# Reshaping a minibinder against a Closterium phytocyanin domain

The starting design was an 83-residue minibinder that laid a helix and a strand against a phytocyanin domain-containing protein from the Closterium peracerosum-strigosum-littorale complex.

Target: MSLHRQTLLLCLTALALAAPLTAQAKTYYVGGGLKLTKRGTWSKKNLNPWGVGFQKRWSAPAEIKTGDQLVFIWNTKANVYQYNGGDEGDYDACLKNSERGTMLAPTSLFGRYTYKAEESCVTLFFASTVGCKKGLKFKTSVAC

Starting binder: MYKTIPMDVYIKREGDSFIVKIKVEDKEYVFKVTPDKLKELSKEEQEKLAKEILKQAILFIQLENPPEGSYPLKIKNFKLELD

Folding the sequences together gives this model.
Amino acid sequence: MSLHRQTLLLCLTALALAAPLTAQAKTYYVGGGLKLTKRGTWSKKNLNPWGVGFQKRWSAPAEIKTGDQLVFIWNTKANVYQYNGGDEGDYDACLKNSERGTMLAPTSLFGRYTYKAEESCVTLFFASTVGCKKGLKFKTSVAC
Amino acid sequence: MYKTIPMDVYIKREGDSFIVKIKVEDKEYVFKVTPDKLKELSKEEQEKLAKEILKQAILFIQLENPPEGSYPLKIKNFKLELD
Repeated sequence: MSLHRQTLLLCLTALALAAPLTAQAKTYYVGGGLKLTKRGTWSKKNLNPWGVGFQKRWSAPAEIKTGDQLVFIWNTKANVYQYNGGDEGDYDACLKNSERGTMLAPTSLFGRYTYKAEESCVTLFFASTVGCKKGLKFKTSVAC
Repeated sequence: MYKTIPMDVYIKREGDSFIVKIKVEDKEYVFKVTPDKLKELSKEEQEKLAKEILKQAILFIQLENPPEGSYPLKIKNFKLELD
């Protein structure tokens, strides 16, 4: 008769137990990722840093979760600036205002900055003030 | 706050290749890059190409085995030997 009935019950039990283990934080590399060739060299196609044109082959996630990280890596002159959540107009216009935003990483030719999302139910507005008017900006939401 | 991390950079042309050495903290990164027809380029063209290769190598370091944390990287010492 059917021995497969007990197998189906075990599969359902396993699926239910696996769900709680998916709460790990994600890391998003702004601009995508980098890939080496097999010989430890790299290809121009696989380098998409934080810089003007970074969204040509990458789109920011519409939503991230508390605990997730955004990693900015650059090799052209840039900074990491964050607008206040209520200041979308300043983000849209690429305005820098010391009282309305925060310079998270100062301007440099080369750098790395990691942002950790700590507040839920907010919209995050990022730019490099160097290049913002050329599209070096993005926004993402942090889930509730 | 942030701490600027210095880099020592040495680029040497050896035959048809550039050897790029970048020292960051207690790590040394070594790259060998063989562009097409390197010897046919002028010294100015070779210098421009070497600097472009350097920018890409610096990007790779920040991904593969970077210093921990958030920082700017700054070239402290730079040496280029095309001969």

All structures were predicted, and each effect on binding was a computed judgment of the modelled interface, not a measurement.

The binder's helix, from K55 to L63, covered a largely nonpolar target surface including Y29, L34, W42, L47, P49 and I73. Binder Y71 and L73, in the fourth strand, paired backbone to backbone with target R112 and F110, while binder Y2 rested on target A105 and P106. Each round mutated the best binder so far, called the reference.

## The helix and the adjoining loop and strand

Round 1 made A57->W, P66->W and Y71->H, and predicted binding was far weaker. In the helix, W57 met target L36 instead of W42. The loop's W66 still lay against target R112, but H71 lost the backbone pairing with that residue, suggesting a loosened strand edge.

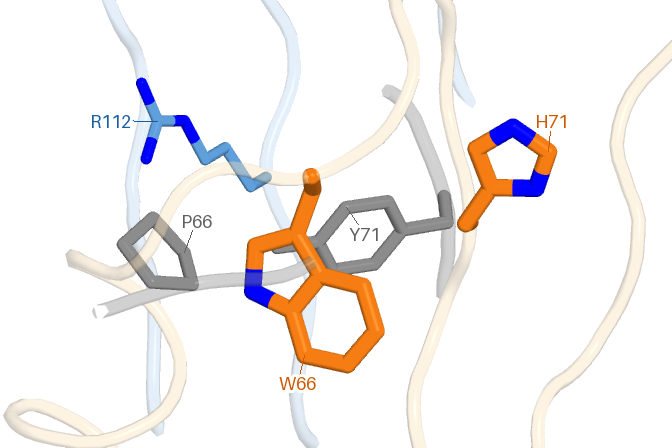
Y71->H and P66->W beside target R112, with old side chains gray, new ones orange and target residues blue. Throughout, dashed lines are the polar contacts of just the one model drawn; some don't hold up in repeat predictions, and the text doesn't count them.

In round 2, A57->E, F60->Y and S70->E were predicted to be strongly deleterious. Binder A57 and F60 had touched target W42 and L36, and S70 had hydrogen-bonded to the target's T114 backbone. No reliable bound arrangement emerged; polar groups may have suited those nonpolar contacts poorly.

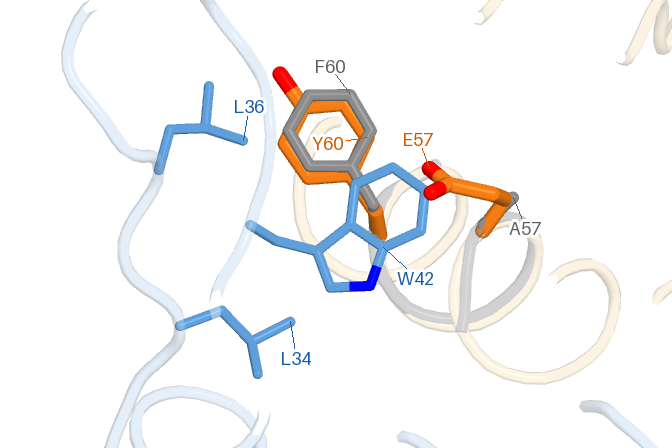
F60->Y and A57->E overlaid on the reference pose, with target L34, L36 and W42.

Round 3, with K32->L, E64->M and P66->V, was predicted to bind much worse. Of these binder residues, only P66 had made a firm contact, with target R112. The variant could not be placed confidently, leaving the cause unclear.

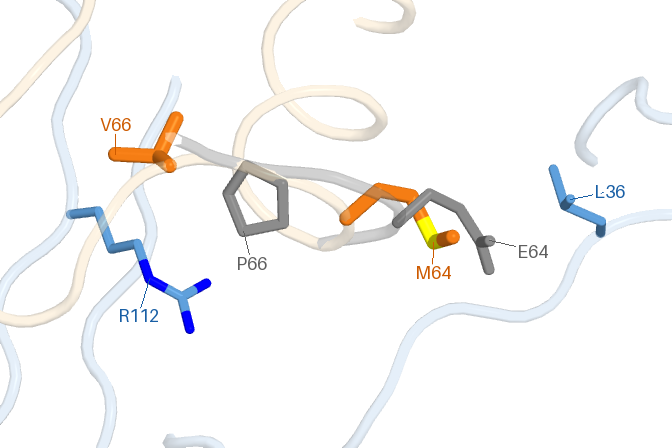
P66->V and E64->M overlaid on the reference pose, with target L36 and R112.

The predicted effect of F31->L, I58->T and G69->S in round 4 was strongly negative. Binder F31, in the third strand, had covered target W42, and I58 had met target F110, whereas G69 only grazed target R112. Smaller side chains may have exposed both aromatic rings, although the pose was uncertain.

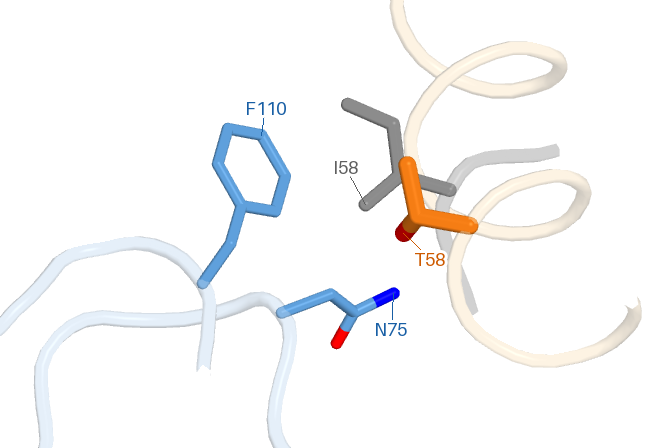
I58->T with target N75 and F110.

Round 5 combined A57->G, Y71->M and I75->M, which were computed to be highly unfavorable. The original residues had contacted target W42, R112 and F110, respectively. No dependable complex was obtained, but glycine tends to destabilize helices, and flexible methionines may have braced the strand less well.

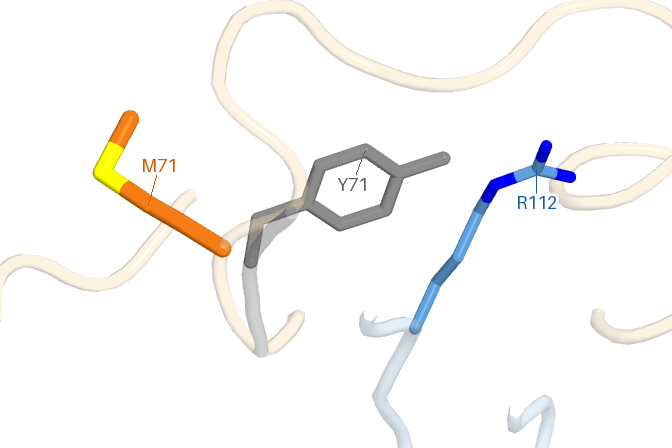
Y71->M with target R112.

## The center of the helix

For Q56->H, L59->I and Q62->E in round 6, predicted binding was far weaker. Binder Q56 had hydrogen-bonded to target W42, L59 had nestled among target L34, L47, P49, I73 and N75, and Q62 had bonded to the target backbone. The new placement was unresolved, though a beta-branched isoleucine plausibly fitted leucine's niche poorly.

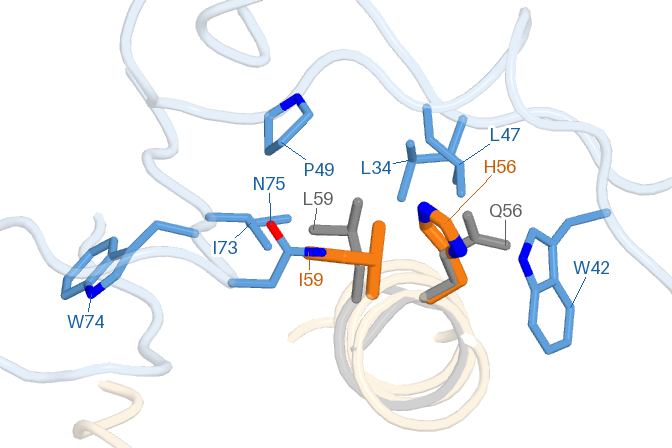
L59->I and Q56->H overlaid on the reference pose, with target residues including W42, L47, P49 and I73.

Round 7 tried Q56->R, Q62->N and P66->A, again with a large negative predicted effect. Arginine added positive charge at the contact with target W42 and L47, asparagine shortened the reach toward target I73, and alanine removed the ring beside target R112. Without a trustworthy pose, these remained only possible causes.

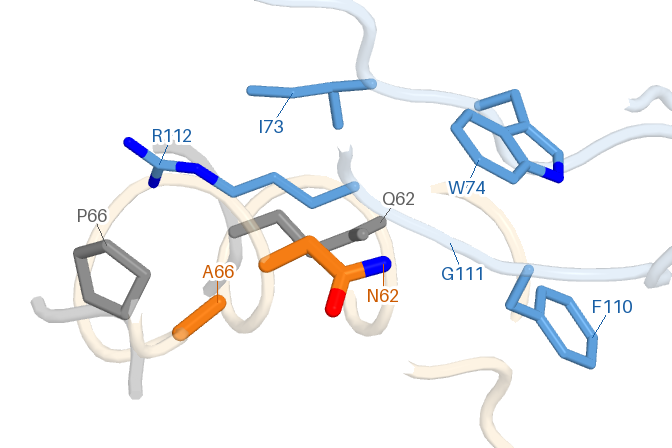
Q62->N and P66->A with target I73, W74, F110, G111 and R112.

## The loop leading into the strand

Round 8 introduced G69->P and P72->S, and the variant was predicted to bind better. Where glycine had only brushed target R112, the backbone of P69 hydrogen-bonded to target R112 and T114. Binder S72 stayed as peripheral as the proline it replaced. Stiffening the loop may have helped, though neither mutation was tested alone. Both entered the reference.

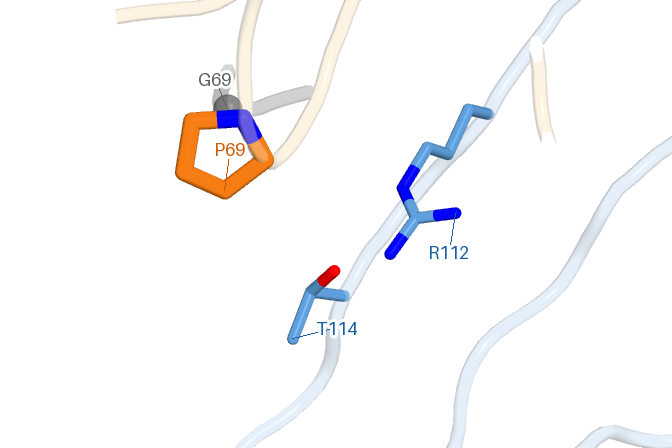
G69->P with target R112 and T114.

## The N-terminus and the helix face

In round 9, Y2->S, F31->Y and L59->Y were computed to be very unfavorable. Binder S2 gave up target A105 and Y113 and scarcely reached P106, Y31 left target W42, and Y59 traded target W74 and N75 for I73. The loss of nonpolar packing at several sites was a likely cause.

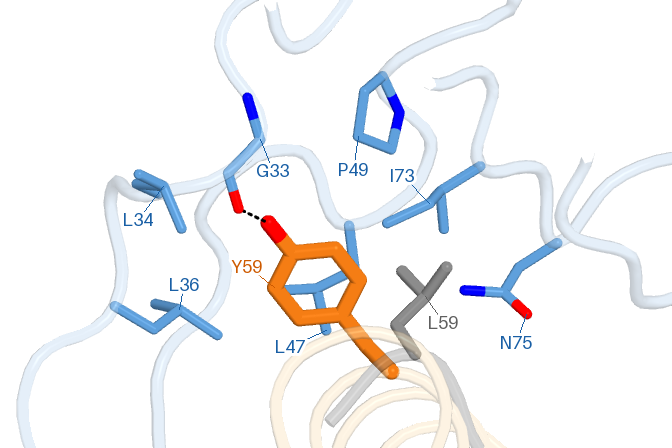
L59->Y with target residues including L47, P49, I73 and N75.

F60->V and L63->Y, in round 10, were predicted to be neutral. Binder Y63 kept leucine's contacts with target Y29, L34 and I73 and added G33, but the smaller V60 withdrew from target L36 and only skimmed W42. Gain and loss may have cancelled, and the reference was unchanged.

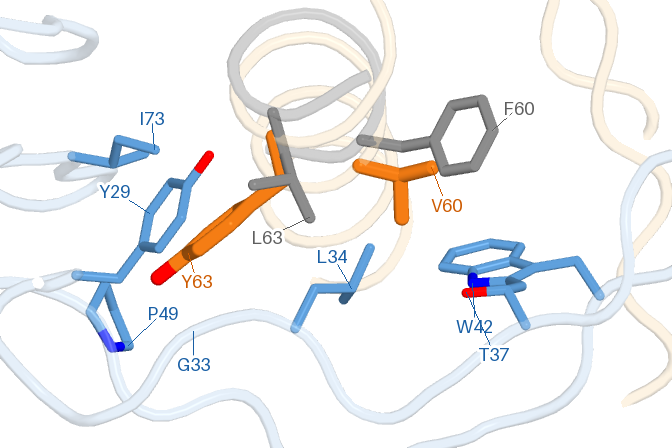
L63->Y and F60->V with target residues including Y29, G33, L34, W42 and I73.

Round 11 brought Y2->F, Q56->E and Y71->N, and predicted binding was stronger. Binder F2 held target A105 and P106 without a hydroxyl. E56 restored a hydrogen bond to target W42 that Q56 lacked in the reference; carboxylates readily accept such bonds from indole. N71 kept the backbone pairing with target R112, so that pairing needed no aromatic ring. Although binder Q62 lost its bonds to target W74 and G111, this variant became the reference.

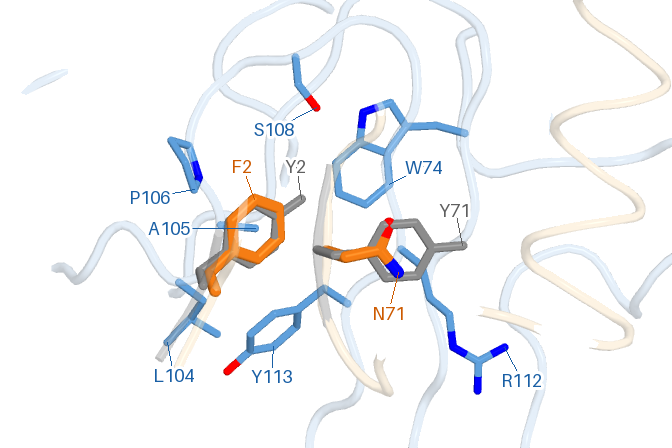
Y2->F and Y71->N with target residues including A105, P106, R112 and Y113.

The predicted effect of round 12, with F60->V, Q62->L and L63->Y, was positive. Binder L62 lay against target I73, F110 and G111 and retained its backbone bond to target R112. Y63 added target G33 and hydrogen-bonded to the target's G32 backbone, while V60 kept target L34 and W42 but released L36, which binder E64 now touched. Since the other two mutations had been neutral together, leucine on this nonpolar patch plausibly made the difference, though the reference had changed in between. All three were carried forward.

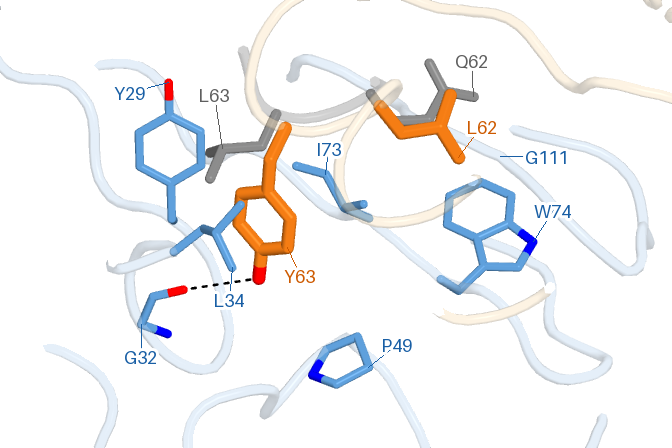
L63->Y and Q62->L with target residues including Y29, G32, L34, I73 and G111.

## The helix and its flanking contacts

Round 13 tested E56->Y and I58->F, which were predicted to be strongly deleterious. Binder Y56 still touched target W42, K44 and L47, but lost the hydrogen bond to W42 and the negative charge near K44. F58 remained on target F110, while binder M7 lost that ring and binder F31 lost target W42. The bulkier residues may have displaced their neighbors.

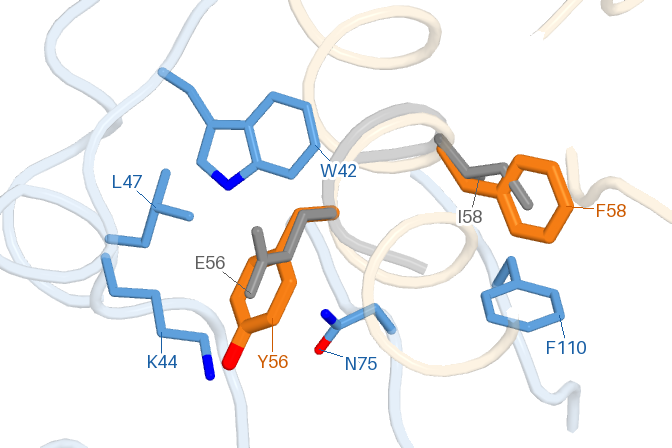
E56->Y and I58->F with target W42, K44, L47, N75 and F110.

With F2->L, E56->D and L59->P, round 14 was predicted to bind far worse. Binder L2 retained only target P106, the shorter D56 no longer reached target W42 or K44, and P59 kept only target N75. Proline probably also distorted the helix.

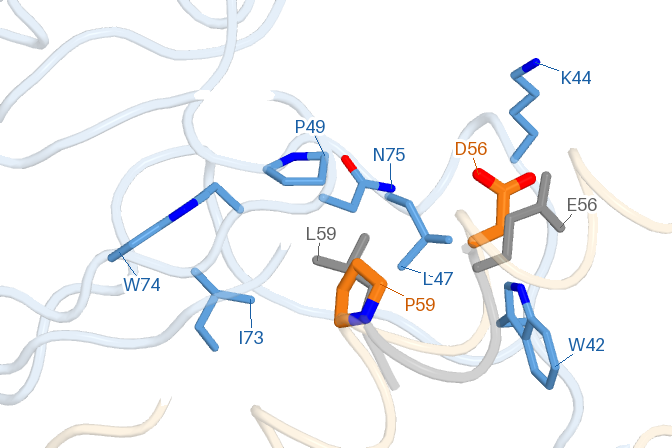
L59->P and E56->D with target residues including W42, K44, L47, P49 and N75.

Predicted binding fell sharply in round 15, with F2->W, F31->V and Y63->W. Binder W2 added target R112 to its partners, but V31 nearly lost target W42. W63 preserved tyrosine's packing without its bond to target G32, and binder P69 lost its bond to target R112. The larger rings apparently could not offset these losses.

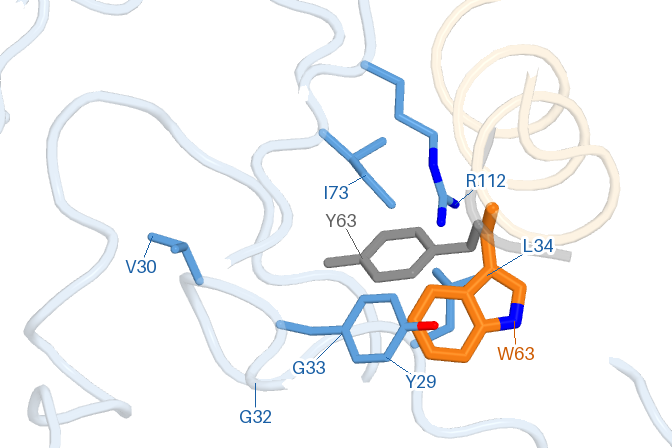
Y63->W with target residues including Y29, G32, G33, L34 and I73.

Round 16 made I58->Q, Y63->L and P66->L, computed to be highly unfavorable, and gave no credible bound structure. Leucine could not make tyrosine's side-chain bond to target G32, but had served at position 63 before. Suspicion therefore fell more on the polar Q58 facing target F110, or on losing the proline beside target R112.

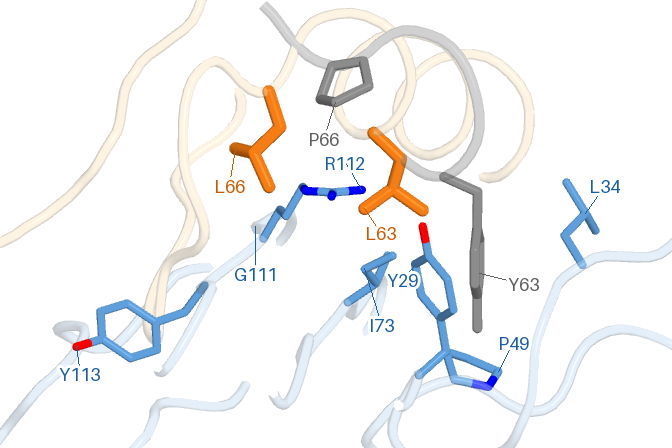
Y63->L and P66->L overlaid on the reference pose, with target residues including Y29, L34, I73 and R112.

In round 17, E52->R, E64->D and S70->L had a negative predicted effect. In the helix, R52 put positive charge near target K44, probably causing repulsion, and the shorter D64 left target L34 and L36. The loop's L70 lost serine's contact with target Y113 and its bond to the target's T114 backbone.

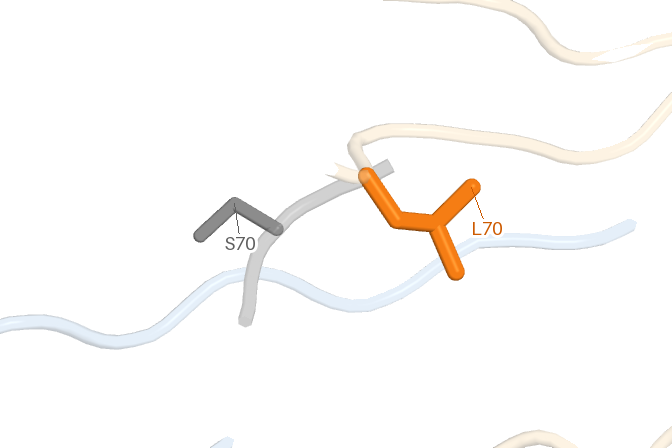
S70->L, with the reference binder overlaid on the new pose and no target residue close enough to be drawn.

## The whole interface

The best design came from round 12. It carried Y2->F, Q56->E, F60->V, Q62->L, L63->Y, G69->P, Y71->N and P72->S, and was predicted to bind far better than the start, with a confidently modelled interface.

Final binder: MFKTIPMDVYIKREGDSFIVKIKVEDKEYVFKVTPDKLKELSKEEQEKLAKEILKEAILVILYENPPEPSNSLKIKNFKLELD

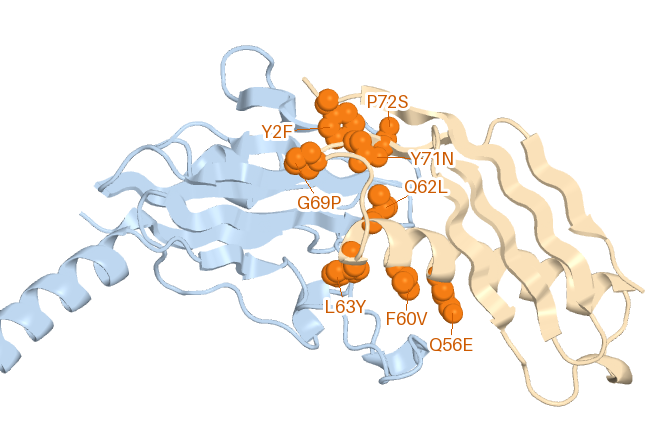
The final complex, with the target pale blue, the binder pale orange and the mutated side chains as orange spheres.

Because mutations came in groups, the preferences at single positions remained inferences. The predictions favored a nonpolar helix face, with binder I58, L59 and L62 covering target L47, P49, I73 and F110, and Y63 reaching target Y29 and G32. They also favored phenylalanine at binder position 31 against target W42 and at position 2 against target P106, a small A57, and glutamate at position 56 beside target W42 and K44. Along the edge, binder P66, P69 and S70 accompanied the backbone pairing of N71 and L73 with target R112 and F110.

The predictions argued against replacing binder L59 or P66, putting polar or bulkier residues at position 58, shrinking the rings at positions 2 and 31, placing positive charge near target K44, or disrupting the hydrogen bonds along the target's R112 to T114 strand.